The target was the Sigma 54 modulation/S30EA-like ribosomal protein from Comamonadaceae.

Target sequence: MQVQVQTDDHIQGGESLIQWAQQEATTKLARFRDYLTRVEIFFSDTNAGKGGANDKRCVIEARPANHQPLSAQADASKVADAFAAALEKIMRVVGDDQERHRAKQGHETIRTPDGRVPGR

Starting nanobody sequence: QVQLQESGGGLVQPGGSLRLSCAASGFTLNFNQMSWVRQAPGEGREWVSSISVIRDRPYYADSVKGRFTIARDNVKNTLYLLMDSLKSDDTAVYYCARQNEDDPGEESWGQGTQVTVSS

Every structure here was computed rather than measured, as was every verdict on whether a substitution strengthened, weakened or preserved binding.

## Candidate 1: S52->T

In terms of predicted binding, S52->T was neither a gain nor a loss relative to the starting design, which remained the reference. Serine 52, in the binder's CDR2 loop, hydrogen-bonded to target E61. Threonine kept that bond and, with its extra methyl group, rested against target E61 and P69. The pose shifted, and E61 gained bonds to the CDR2 backbone but lost its bond to binder Y59, a trade that may have evened out.

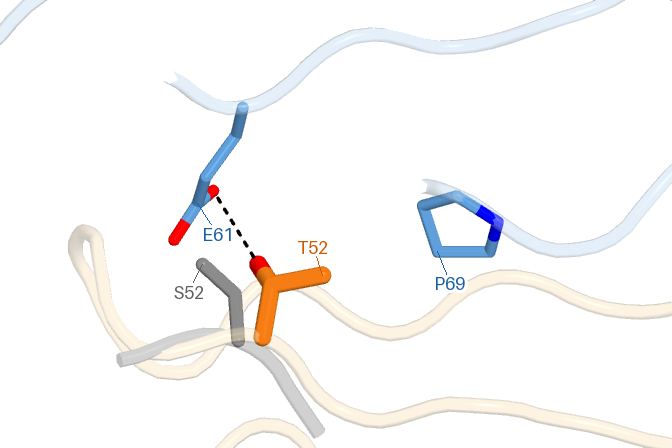
S52->T beside target E61 and P69, with the old side chain gray, the new one orange and the target's residues blue. The close-ups each come from a single predicted structure, whose polar contacts are dashed; the description keeps to bonds found in a majority of the models.

## Candidate 2: D102->Q

The D102->Q variant gained predicted affinity and became the reference. This CDR3 aspartate had made no lasting contact with the target. In a shifted pose, glutamine lay against target Q73 and hydrogen-bonded to it, while its backbone bonded to target K89. Binder E101 also gained a bond to Q73. The longer, neutral amide probably suited this polar strand better than a short acid.

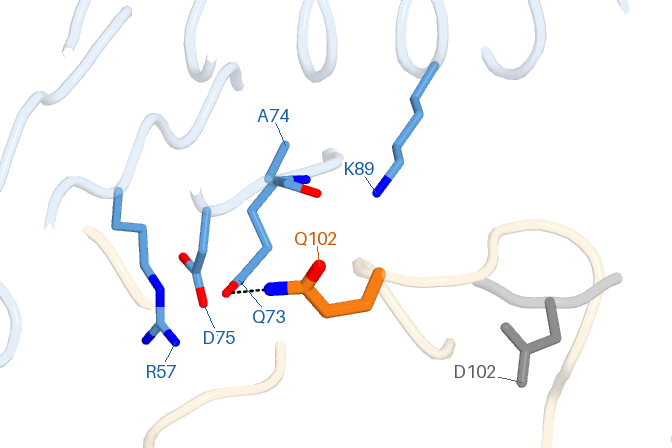
D102->Q near target Q73, D75 and K89, with the old binder laid onto the new pose.

## Candidate 3: E107->N

Against the target, E107->N was a predicted regression from the reference and was dropped. The CDR3 glutamate only grazed target P113, and asparagine found no stable partner. The pose moved, however, and binder E101 lost its hold on target Q73, including their backbone pairing, so the cost may have been indirect.

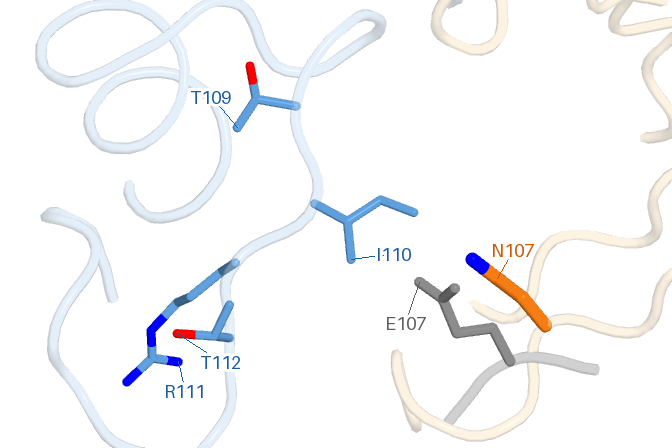
E107->N with target T109, I110, R111 and T112.

## Candidate 4: Q33->I

With Q33->I, modelled binding worsened, and the reference stood. Glutamine 33, in CDR1, lay against target P69 and hydrogen-bonded to its backbone. Isoleucine touched a wider patch, target E61, P69, L70 and S71, but its side chain cannot form hydrogen bonds. Binder Q102 also lost its bonds to target Q73 and K89. The added packing apparently did not repay these losses, even with binder Q99 now bonding to the P69 backbone.

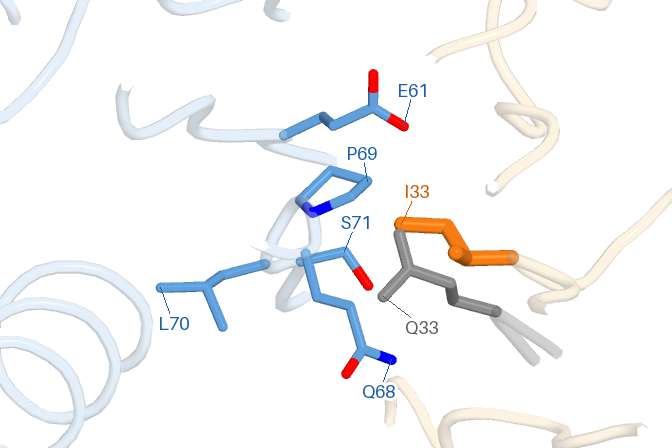
Q33->I among target E61, Q68, P69, L70 and S71.

## Candidate 5: Q33->H

For predicted binding, Q33->H was a step backward from the reference and was not kept. Histidine sat against target P69 and S71 without reproducing glutamine's bond to the P69 backbone. In the altered pose, binder E101 and Q102 lost hydrogen bonds to target Q73. Polarity alone seemed insufficient: a rigid ring cannot necessarily place a donor where a flexible amide can.

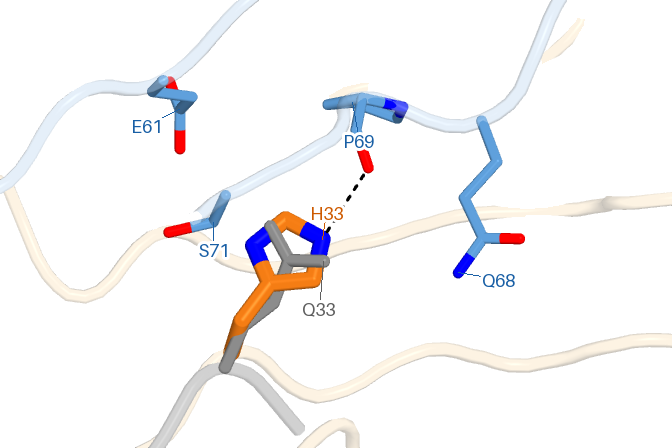
Q33->H alongside target E61, Q68, P69 and S71.

## Candidate 6: R57->K

The R57->K variant matched the reference in predicted affinity and did not replace it. Binder R57, in CDR2, formed a salt bridge with target E40. Lysine kept the charge but lost the bridge, ending up near the similarly charged target R38 as the pose shifted. These changes looked unfavorable, so the contacts did not explain the even result.

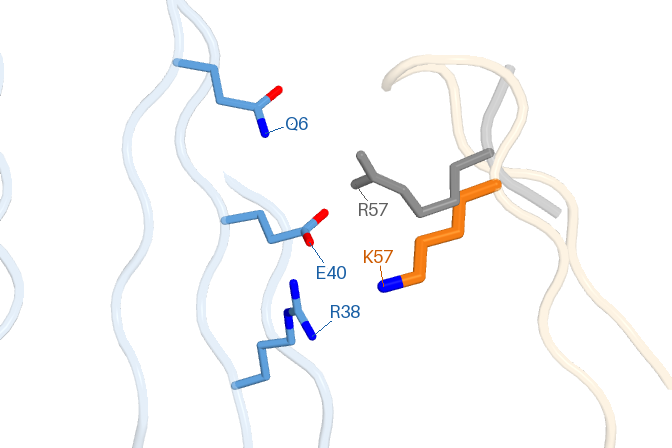
R57->K near target Q6, R38 and E40.

## Candidate 7: P104->E

P104->E set the binder back from the reference in the predictions and was discarded. The CDR3 proline nestled against K89 and V93 on a target helix, whereas glutamate made no persistent contact. The binder also moved, and its E101 lost contact with target S71 and its backbone pairing with Q73. Proline probably supplied both a compact nonpolar surface and a useful restraint on the loop.

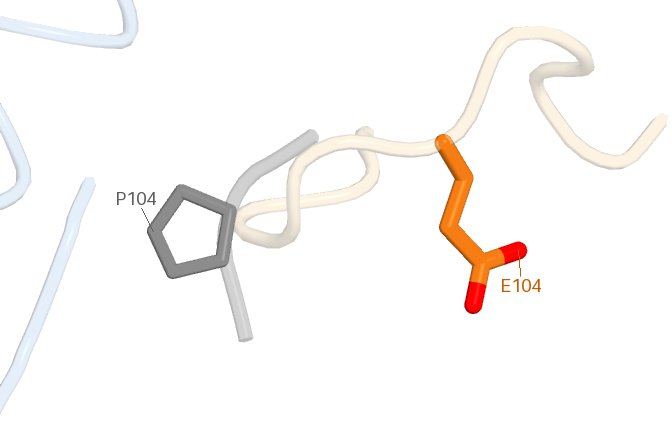
P104->E with the old binder laid onto the new pose and no target residue close enough to draw.

## Candidate 8: A97->N

Computed binding improved with A97->N, which joined D102->Q in the reference. Alanine, at the base of CDR3, had no regular partner on the target. Asparagine, longer and polar, reached target Q68 and hydrogen-bonded to it. The pose adjusted so that binder D62 also met target N66, suggesting that the benefit came from a fuller grip on this target loop.

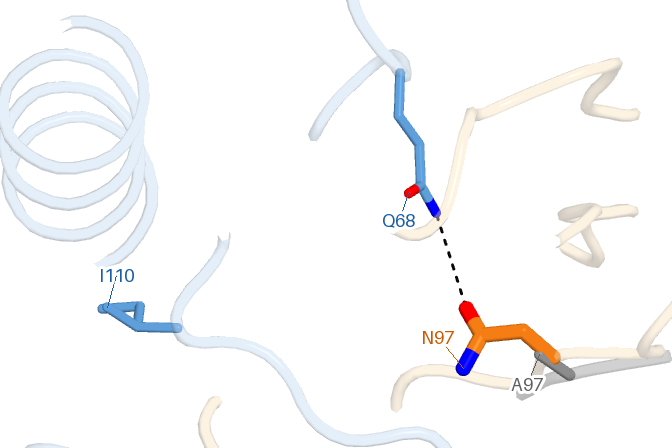
A97->N with target Q68 and I110.

## Candidate 9: E107->I

In terms of expected binding, E107->I was a step down from the reference and was left behind. Neither side chain held a steady contact with the target. Yet the pose changed, binder E101 and Q102 lost hydrogen bonds to target Q73, and binder P104 left target K89. Since asparagine had also fared worse here, glutamate may have helped position CDR3 without gripping the target itself.

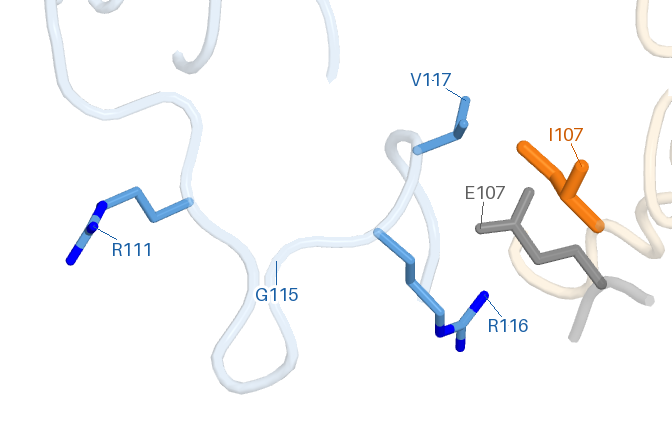
E107->I near target R111, G115, R116 and V117.

## Candidate 10: Q33->I

Tried again with N97 in the binder, Q33->I brought a large loss of predicted affinity, and the reference stayed. As before, isoleucine exchanged the hydrogen bond to the target P69 backbone for broader packing. This time, binder V53, Y59 and D62 also lost packing against target V59, E61 and N66, respectively. The repeat supported the idea that this site needed glutamine's well-placed amide.

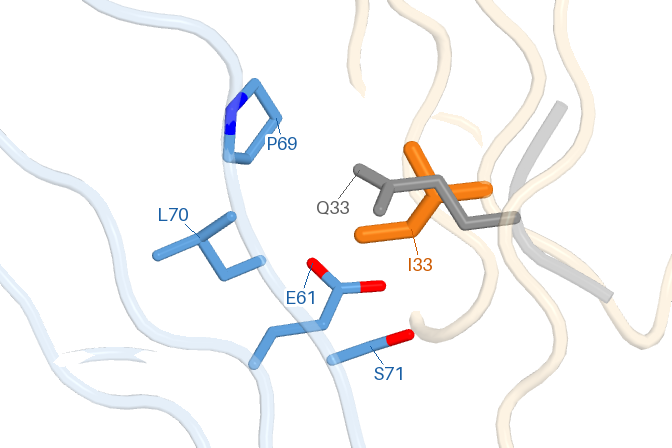
Q33->I beside target E61, P69, L70 and S71.

## Candidate 11: G105->R

Against the target, G105->R was a severe predicted regression from the reference and was rejected. The CDR3 glycine had no consistent contact, while arginine formed a salt bridge with target D96. But the pose shifted, and binder E101 lost hydrogen bonds to target S71 and Q73. Accommodating the bulky side chain may have cost the loop much more than the bridge returned.

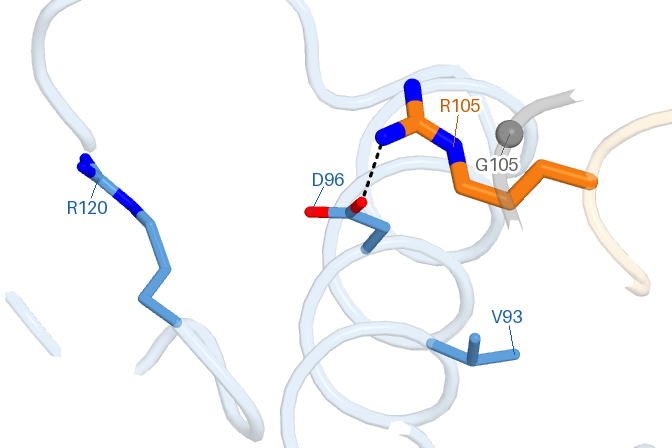
G105->R with target V93, D96 and R120.

## Candidate 12: I54->M

Modelled binding weakened with I54->M, so the reference kept isoleucine. That CDR2 residue lay across E40, F42 and V59 on the target's sheet, and methionine retained only F42 and V59. Binder D62 also let go of target N66, and binder E101 lost a bond to target Q73. A flexible, unbranched chain perhaps fitted this patch less snugly.

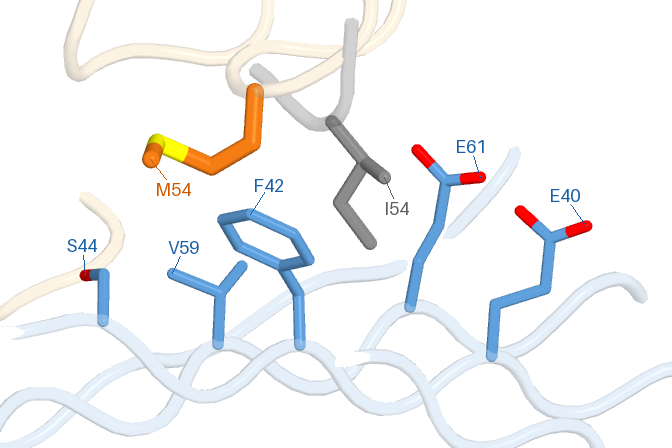
I54->M among target E40, F42, S44, V59 and E61.

## Candidate 13: G105->A

As far as predicted binding went, G105->A was a step backward from the reference and was set aside. Neither residue engaged the target steadily, but binder D62 parted from target N66 and binder E101 lost a bond to target Q73. With both alanine and arginine disfavored, the loop plausibly depended on glycine's small size or backbone freedom.

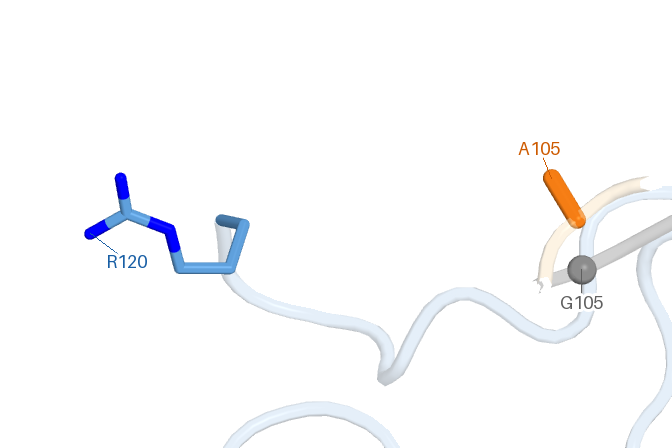
G105->A near target R120.

## Candidate 14: S52->I

The S52->I variant showed a predicted affinity gain and became the reference, with N97 and Q102 carried along. Isoleucine gave up serine's hydrogen bond to target E61 and instead pressed against E61 and S71. Nearby contacts were rearranged: binder R55 gained a salt bridge to target E61 and contact with V59, and binder Q33 bonded to target Q68, while binder V53 and I54 lost packing on the sheet.

Threonine had kept a hydroxyl bonded to E61 and made little difference. A larger, fully nonpolar side chain may have filled the space better while freeing that glutamate for a charged partner.

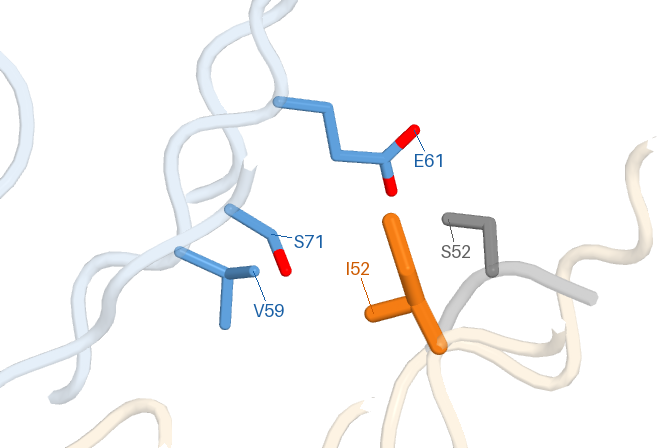
S52->I beside target V59, E61 and S71.

## Candidate 15: Y59->R

Y59->R put the binder far behind the reference in the predictions and was not adopted. The CDR2 tyrosine hydrogen-bonded to target E61 and leaned on target R63 and P69. Arginine made salt bridges with target E40 and E61, but brought its positive charge close to R63, and binder R55 lost its own bridge to E61. Repulsion and competition for the same acid probably outweighed the new pairings.

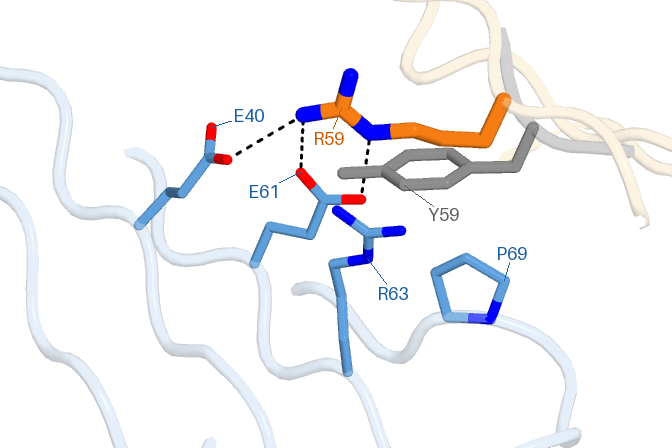
Y59->R among target E40, E61, R63 and P69.

## Candidate 16: R55->G

With R55->G, predicted binding worsened sharply, leaving the reference unchanged. This CDR2 arginine had covered target F42 and V59 while forming a salt bridge with E61. Glycine has no side chain to do either job, which was a likely cause. The variant could not be placed reliably on the target, so its contacts remained unknown.

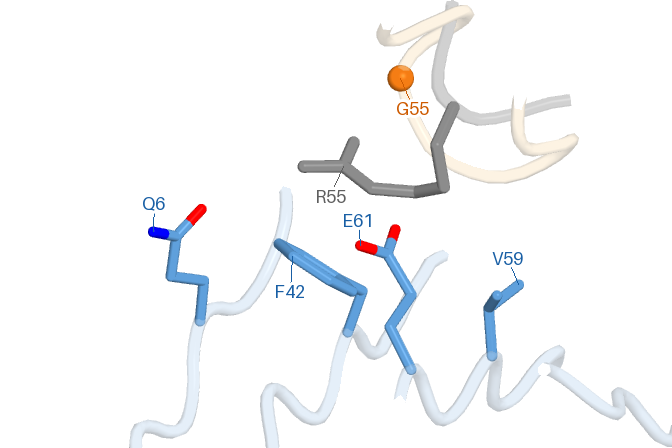
R55->G laid onto the earlier design's pose, with target Q6, F42, V59 and E61.

## What the predictions favored

The best design overall was candidate 14, carrying S52->I + A97->N + D102->Q. It had a confidently modelled interface and was predicted to bind far better than the start.

Final sequence: QVQLQESGGGLVQPGGSLRLSCAASGFTLNFNQMSWVRQAPGEGREWVSSIIVIRDRPYYADSVKGRFTIARDNVKNTLYLLMDSLKSDDTAVYYCNRQNEQDPGEESWGQGTQVTVSS

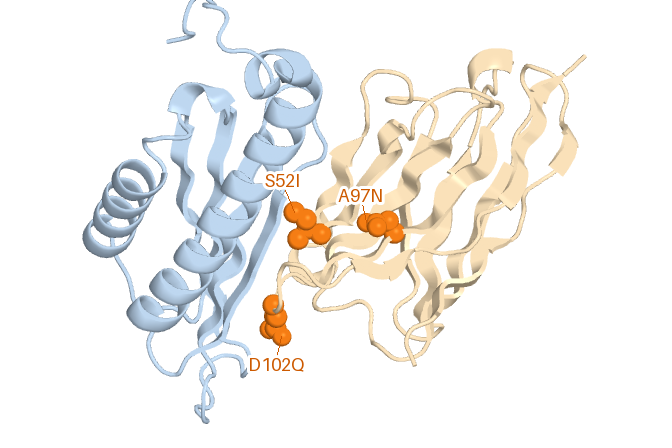
The whole final complex, with the target pale blue, the binder pale orange and the side chains that differ from the start as orange spheres.

On the target's sheet, the predictions favored nonpolar packing combined with well-placed polar partners for E61. Binder I52 supplied branched bulk, R55 a long chain with a positive tip, and Y59 an aromatic ring with a hydroxyl. Binder R57 paired with target E40 and E61, though lysine had been tolerated there in an earlier design.

The target loop around Q68 and P69 favored a glutamine at binder position 33, with W47 and S50 packed alongside. Asparagine beat alanine at binder position 97, although its bond to Q68 was not among the final contacts. Further along CDR3, polar E101 and Q102 held target Q73, and P104 rested on the helix at K89 and V93.

The predictions argued against replacing the amide at binder position 33, stripping the side chain from 55, putting methionine at 54, or introducing arginine at 59 or glutamate at 104. They also favored keeping binder G105 and E107, despite their lack of firm contacts. A new salt bridge or wider packing was not enough when established contacts elsewhere came apart.